# A helical minibinder on bacterial dihydroorotate dehydrogenase

The binder covers a patch of bacterial dihydroorotate dehydrogenase made of two helical stretches, the edge of a strand and several loops. Leucine, alanine and aromatic side chains mingle there with acidic groups and exposed backbone. The binder, 90 residues long, meets this surface mainly through two helices. All structures and binding effects described here come from computation, and none is measured.

Target sequence: MTDERTKMNATIYKIVPALLWQEARRAGQFAGAPIDLADGFIHFSTHDQVAETAARHFEGQTDLLLVAVDADALGDKLVYEPSRGGALFPHLYAPLTLDAVRWEKPLPLGADGKHIFPELAP

Starting binder: NNNNYSPGGMTHAEKLILKLKNSLAFARIYVPAAIGLIEIVEEQFEKLKEEYEREKGKFSEEDRKKVEEELEKLRKKVEEARREVDAAAQ

In silico complex, binder last:
Amino acid sequence: MTDERTKMNATIYKIVPALLWQEARRAGQFAGAPIDLADGFIHFSTHDQVAETAARHFEGQTDLLLVAVDADALGDKLVYEPSRGGALFPHLYAPLTLDAVRWEKPLPLGADGKHIFPELAP
Amino acid sequence: NNNNYSPGGMTHAEKLILKLKNSLAFARIYVPAAIGLIEIVEEQFEKLKEEYEREKGKFSEEDRKKVEEELEKLRKKVEEARREVDAAAQ
């Protein structure tokens, strides 16, 4: 068996309104956005999922941040589960502690109505 | 894969407990900021309470006690938070 079965994305991504993230920074942890509360866990996207996440759920929205998170820092409360379309998405069954955050960057809306992403790690 | 996860995986009761704890953390962080999220937290509490009432027959007595403890913690926080929001609106 190869190491492919342990191959989880080293970085996962959250799109979040900047105002909500400001409160998370003040509090020292991110407890999720309203959709995460409703579902009972924090939704993340992998590098190859996040553009579709933006298009499906954040179309036209401004004042967003892209937050890159060290998946290995999250432990066993991070699980990949089937979600829309049957694909596996990273779900965190805990608040996100800020020491797991690798970076936070603006996620601006481009002239074509699509968000402009920085370089993303796999 | 039908959640036949290893012995370290989460049972249905454990997931419910974690959802309740996450809801409590959410309420503690965002209600003081007064950013309009109290109704969402109130709705989530009722939803998780209803889920428990539907599913409690499937839980062990020990798990029911743990879920009920977390439900009570969340209920108290939601009630307290509503009073604070209402007082600030005066």
């Amino acid at each position: 068996m190869t190491d492919e079965r342990t191959k989880m994305n080293a970085t996962i991504y959250k799109i979040v309104p900047a105002l909500l993230w400001q409160e998370a920074r003040r509090a020292g942890q991110f407890a999720g956005a309203p959709i995460d509360l409703a579902d009972g866990f924090i939704h993340f996207s992998t590098h190859d999922q996040v553009a579709e996440t933006a298009a499906r759920h954040f179309e036209g929205q401004t004042d967003l941040l892209l937050v890159a998170v060290d998946a290995d820092a999250l432990g066993d409360k991070l699980v990949y589960e089937p979600s829309r379309g049957g694909a596996l998405f990273p779900h965190l069954y805990a608040p996100l502690t800020l020491d797991a955050v690798r970076w936070e960057k603006p996620l601006p809306l481009g002239a074509d109505g699509k968000h402009i992403f920085p370089e993303l790690a796999p | 894969n039908n959640n036949n996860y290893s012995p370290g995986g989460m049972t249905h009761a454990e997931k419910l407990i974690l959802k309740l704890k996450n809801s409590l953390a959410f309420a503690r962080i965002y209600v003081p900021a007064a950013i309009g999220l109290i109704e969402i937290v109130e709705e989530q509490f009722e939803k998780l309470k209803e889920e428990y009432e539907r599913e409690k027959g499937k839980f062990s007595e020990e798990d029911r006690k743990k879920v009920e403890e977390e439900l009570e913690k969340l209920r108290k926080k939601v009630e307290e938070a509503r009073r604070e929001v209402d007082a600030a609106a005066q």

Each variant is made from the running best and compared with it. Target residues are always marked as such, and all others belong to the binder.

## Around target Leu37 and the binder's connecting loop

Ser23 to Ala together with Gln44 to Glu is predicted to impair binding. In the starting design, Ser23 on the first helix only grazes target Leu37. Gln44, on the second helix, lies against target Leu37 and Ala38 and hydrogen-bonds to the backbone of the former. The variant has no reliable pose. Charged glutamate cannot donate a hydrogen bond as an amide does, but either mutation could be responsible.

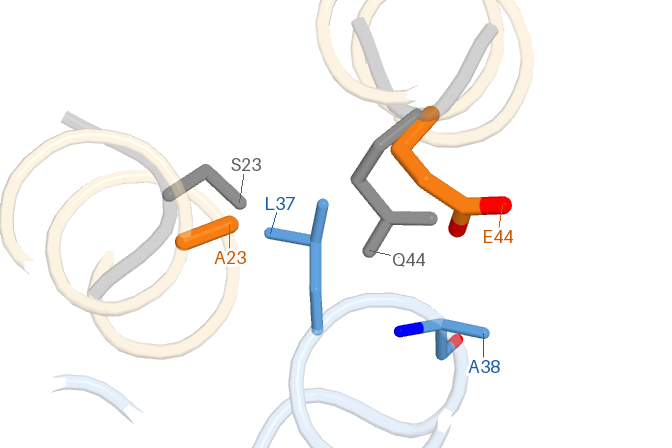
Ser23 to Ala and Gln44 to Glu near target Leu37 and Ala38, with the variant laid onto the earlier pose, old side chains gray, new ones orange and target residues blue. These views use one predicted model apiece and draw its polar contacts as dashes; some don't hold up in repeat predictions, and the text doesn't count them.

With Gln44 to Leu alone, the modelled interaction gets weaker, and the binder's placement is uncertain. Leucine offers a greasy surface but no hydrogen bond, which suggests that the glutamine's polar tip matters.

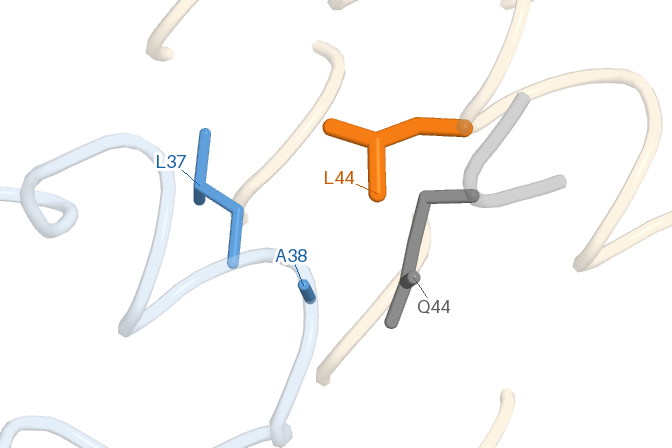
Gln44 to Leu beside target Leu37 and Ala38.

Ala33 to Pro is predicted to improve binding and becomes the running best. In the loop between the helices, the alanine touches target Glu23, whereas the proline has no lasting contact. Nearby, Ile29 gains contact with target Glu23 and Tyr30 gains a hydrogen bond to the backbone of target Leu20, although Ile40 loses touch with target Leu37. Proline restricts the backbone and may hold the end of the first helix in a more useful position.

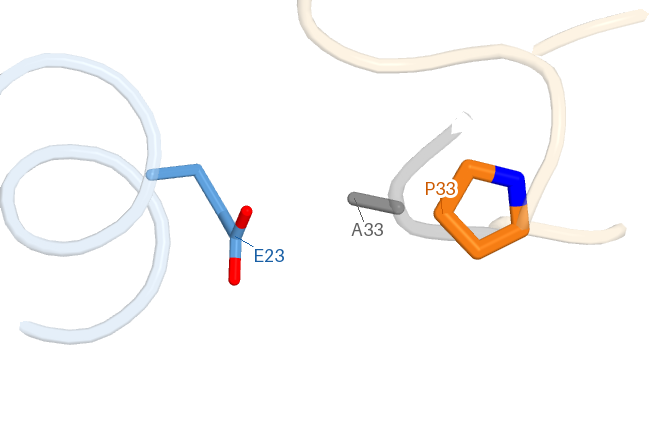
Ala33 to Pro with target Glu23.

The modelled interaction gets much weaker with Gln44 to Phe, and no dependable pose emerges. Like leucine, the ring cannot replace the hydrogen bond to target Leu37, and its bulk may add to the cost.

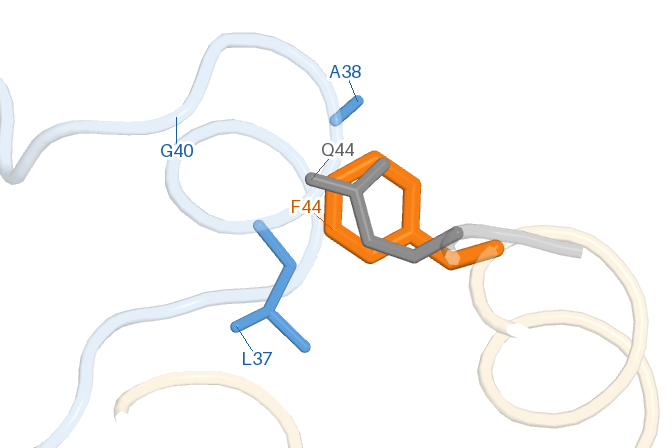
Gln44 to Phe near target Leu37, Ala38 and Gly40.

Val41 to Arg is predicted to impair binding severely. The valine, on the second helix, only brushes target Leu37. The variant cannot be placed with confidence, but a long, charged side chain is plausibly a poor neighbour for that leucine.

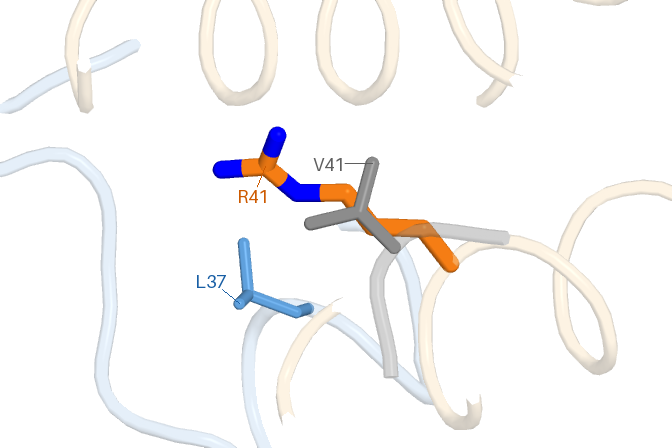
Val41 to Arg beside target Leu37.

Ser23 to Ile makes the modelled interaction weaker. The serine's faint contact with target Leu37 might seem to invite a larger hydrophobic group, yet the pose becomes uncertain. Branched isoleucine may crowd the site, or the hydroxyl may have a role that the contacts do not show.

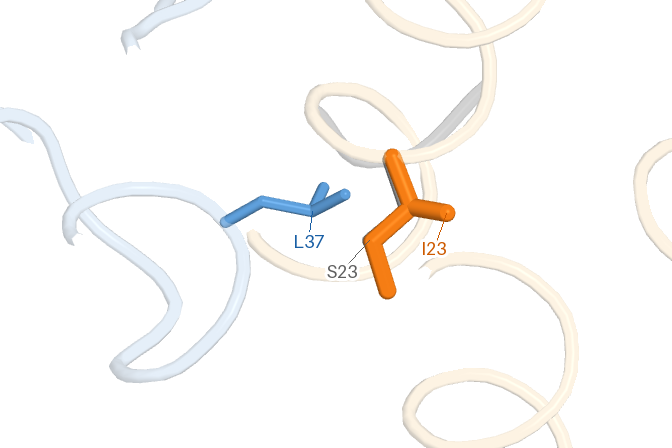
Ser23 to Ile beside target Leu37.

Val41 to Tyr is also predicted to impair binding, again without a trustworthy pose. Tyrosine and arginine differ in chemistry but are both much larger than valine, so limited room near target Leu37 could explain both results.

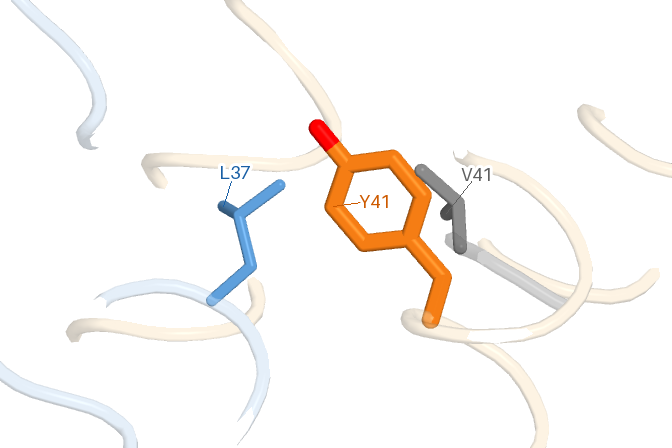
Val41 to Tyr beside target Leu37.

## The first helix and the N-terminal tail

When Lys19 to Tyr is combined with Tyr30 to Ala, the modelled interaction gets much weaker. In the running best, Lys19 rests against target Gly40, while Tyr30 covers target Leu20 and Glu23 and makes its backbone hydrogen bond. The variant adds a ring at one site, removes one at the other and has no convincing pose. The two effects cannot be separated.

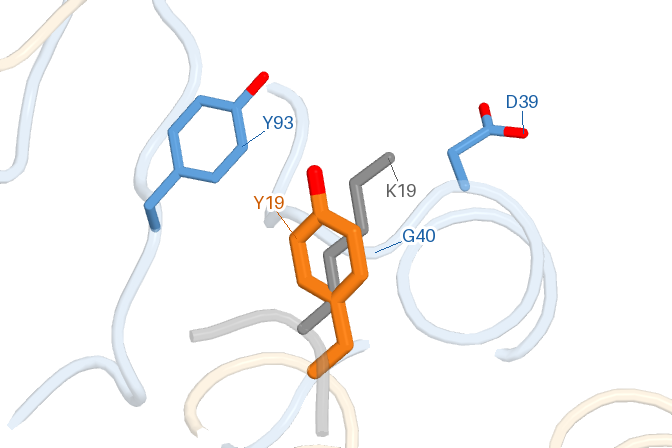
Lys19 to Tyr near target Asp39, Gly40 and Tyr93.

Tyr30 to Val, on its own, is predicted to impair binding greatly and leaves the pose unresolved. Valine, like alanine, lacks the broad ring and the hydroxyl. The tyrosine probably anchors this end of the helix by combining packing with its hydrogen bond to target Leu20.

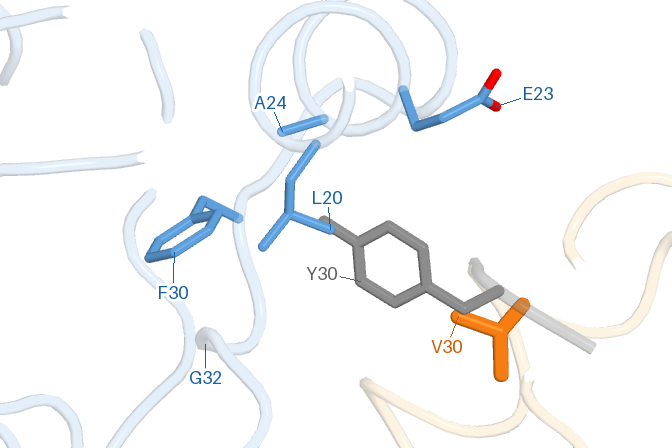
Tyr30 to Val among target Leu20, Glu23, Ala24, Phe30 and Gly32.

Lys15 to Trp leaves the modelled interaction far weaker. The lysine forms a salt bridge with target Glu81 and lies along target Tyr93, a good use of a charged tip on a hydrocarbon stem. Tryptophan cannot pair with the acid in this way, which may be why no reliable pose is found.

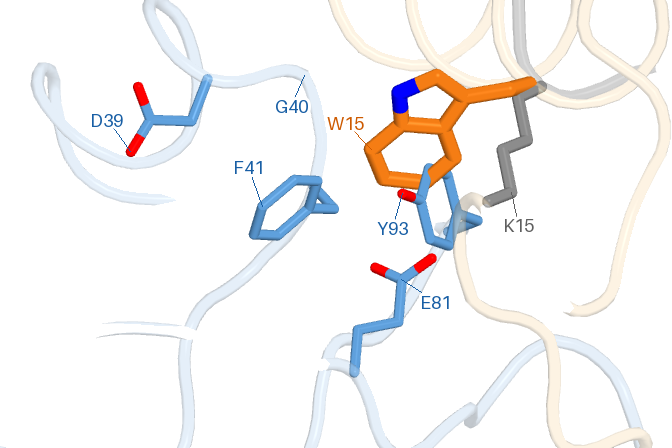
Lys15 to Trp, laid onto the earlier pose, near target Asp39, Gly40, Phe41, Glu81 and Tyr93.

With Asn3 to Tyr the modelled interaction gets stronger, and the mutation is kept. Neither residue makes a persistent contact from this position in the N-terminal tail. Far along the chain, Ile40 regains its contact with target Leu37, but the contacts offer no clear explanation for the gain.

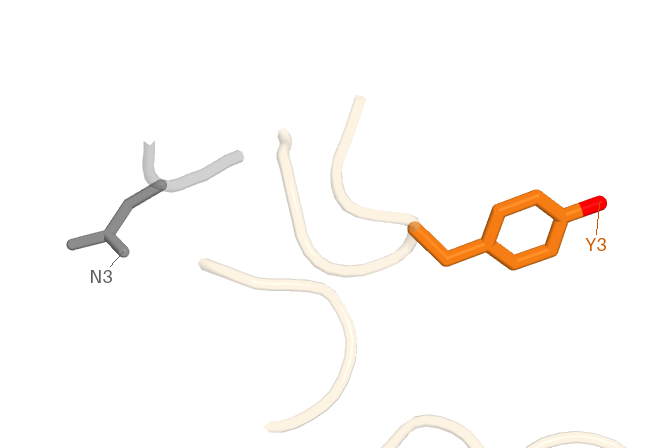
Asn3 to Tyr, with the old binder laid onto the new pose and no target residue close enough to be drawn.

## The middle of the site and its helical flank

Asn22 to Phe is predicted to impair binding. The asparagine, midway along the first helix, hydrogen-bonds to the backbone of target Gly40 and touches target Ala94. Phenylalanine gives up that bond and reaches target Ala31, Asp36, Leu37, Gly40, Phe41, Ile42 and Ala94.

Its neighbours change partners as well. Tyr30 gains contact with target Ala31 and moves its backbone hydrogen bond there from target Leu20, Lys15 leaves target Tyr93, and Phe26 leaves target Pro34. The ring seems to fill the space at the expense of the surrounding fit.

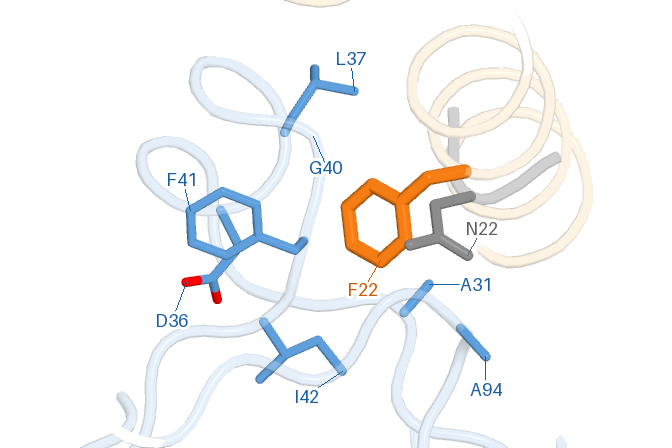
Asn22 to Phe among target Ala31, Asp36, Leu37, Gly40, Phe41, Ile42 and Ala94.

Ile40 to Pro makes the modelled interaction stronger and is carried forward. The isoleucine, early in the second helix, lies against target Pro34 and Leu37, while the proline barely reaches the latter. Less contact does not explain the improvement, though proline may favourably shape the start of the helix.

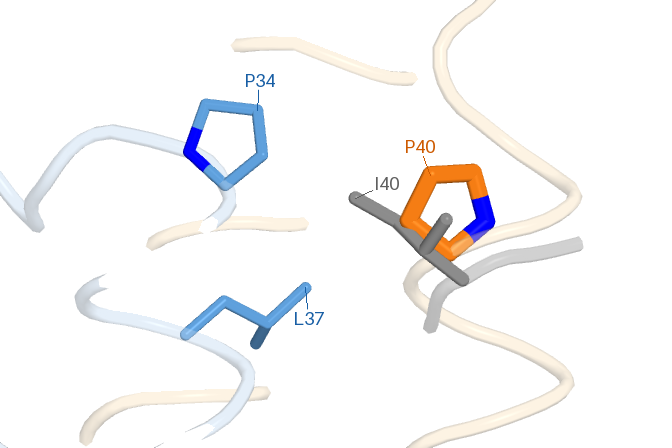
Ile40 to Pro near target Pro34 and Leu37.

Ala25 to Gln with Gln44 to Ile is predicted to impair binding sharply, and the pose is uncertain. Ala25, on the first helix, sits lightly against target Gln29, Ala31 and Pro95, where glutamine might be cramped. Isoleucine cannot make Gln44's backbone hydrogen bond, in keeping with the other losses at that position, but neither mutation is isolated.

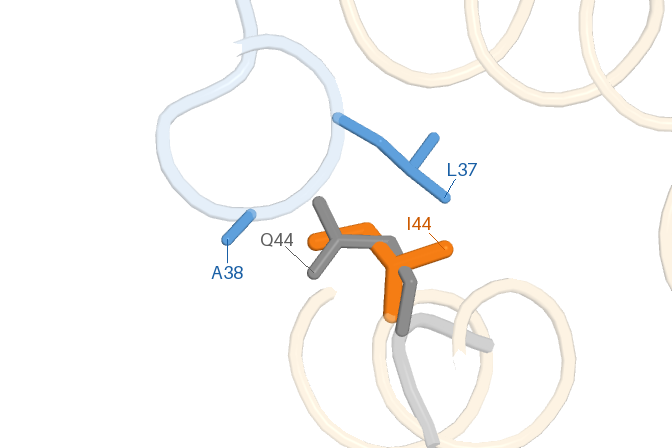
Gln44 to Ile beside target Leu37 and Ala38.

Asn22 to Leu is predicted to improve binding and joins the running best. Leucine gives up the hydrogen bond to target Gly40 and nestles among target Ala31, Phe41, Ile42, Ala94 and Pro95. Unlike phenylalanine, it leaves the other contacts in place. This pocket appears to favor a hydrophobic side chain of moderate size over a polar bond.

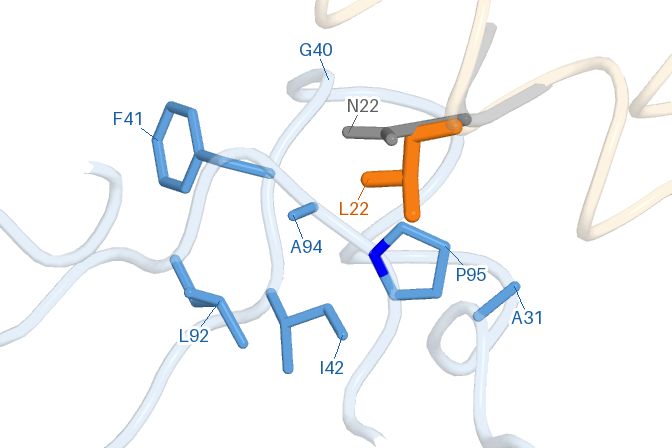
Asn22 to Leu among target Ala31, Gly40, Phe41, Ile42, Leu92, Ala94 and Pro95.

The modelled interaction gets much weaker when Ser23 to Arg accompanies Ile35 to Val. Arginine presses against target Leu37 and hydrogen-bonds to the backbone of target Leu37 and Ala38, while Gln44 and Lys47 lose their own bonds to those residues. Phe26 also loses target Pro34. In the connecting loop, valine drops the isoleucine's contacts with target Leu19 and Glu23. The arginine may be displacing better partners, although the valine could share the blame.

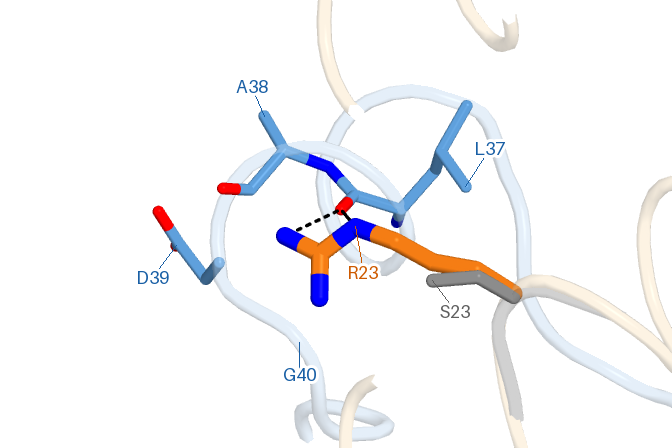
Ser23 to Arg near target Leu37, Ala38, Asp39 and Gly40.

## The rims of the site

Leu18 to Tyr leaves the modelled interaction essentially unchanged and is not kept. From the first helix, both side chains lie against target Lys77 and Tyr93. Either seems to cover this spot adequately, and the hydroxyl finds no new bond.

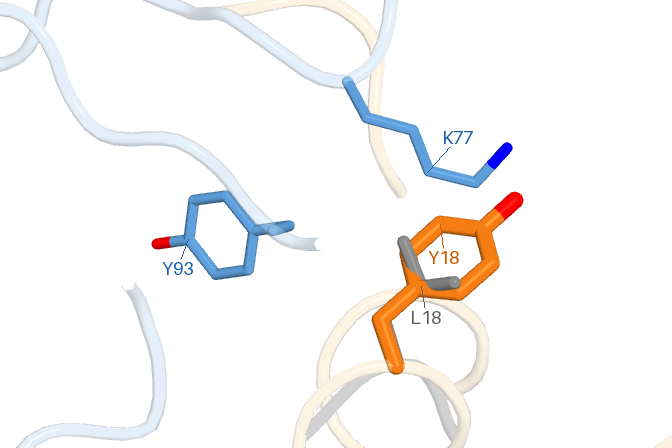
Leu18 to Tyr beside target Lys77 and Tyr93.

Ala34 to Gly together with Ile35 to Leu is predicted to improve binding, and both are retained. Position 34 has no steady contact before or after. Ile35 lies against target Leu19 and Glu23, whereas leucine only skims target Leu20 and Glu23. Glycine's flexibility or leucine's different branching may ease the loop, but the contacts do not explain the gain and neither mutation can be credited alone.

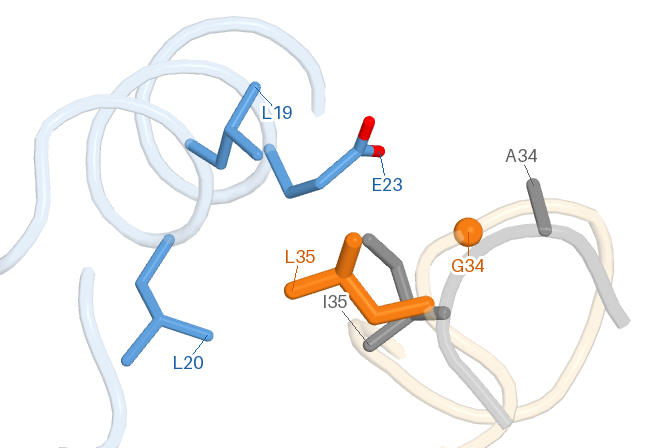
Ala34 to Gly and Ile35 to Leu near target Leu19, Leu20 and Glu23.

## What the surface asks of a binder

The best design carries Tyr3, Leu22, Pro33, Gly34, Leu35 and Pro40. Its modelled interaction is far stronger than that of the starting design, and its interface is predicted with confidence.

Final binder: NNYNYSPGGMTHAEKLILKLKLSLAFARIYVPPGLGLIEPVEEQFEKLKEEYEREKGKFSEEDRKKVEEELEKLRKKVEEARREVDAAAQ

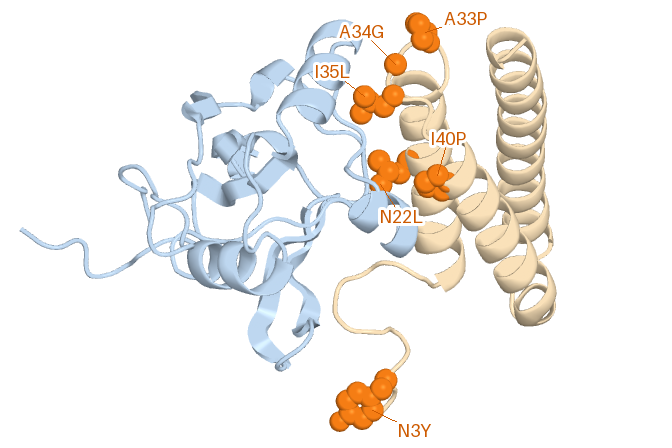
The whole final complex, with the target pale blue, the binder pale orange and side chains that differ from the start shown as orange spheres.

The predictions favor a hydrophobic centre held between polar anchors. Position 22 suits a mid-sized aliphatic residue, next to Phe26, which is never varied and spans target Ala31 to Pro34 and Leu37. At one end, Lys15 supplies a positive charge for target Glu81, while Met10 and either leucine or tyrosine at position 18 cover target Tyr93. At the other, Tyr30 offers a ring and a hydrogen bond to target Leu20, with Ile29 packed alongside. On the second helix, Gln44 and Lys47 provide polar tips for the backbone of target Leu37 and Ala38.

Away from these anchors, the predictions favor proline at positions 33 and 40 and the Gly34–Leu35 pair, perhaps for backbone shape, and Tyr3 for reasons that remain unclear. They argue against replacing Lys15, Tyr30 or Gln44 with nonpolar residues, enlarging Ser23 or Val41, and putting a bulky ring at position 22, where extra contacts come at a cost to the neighbouring anchors.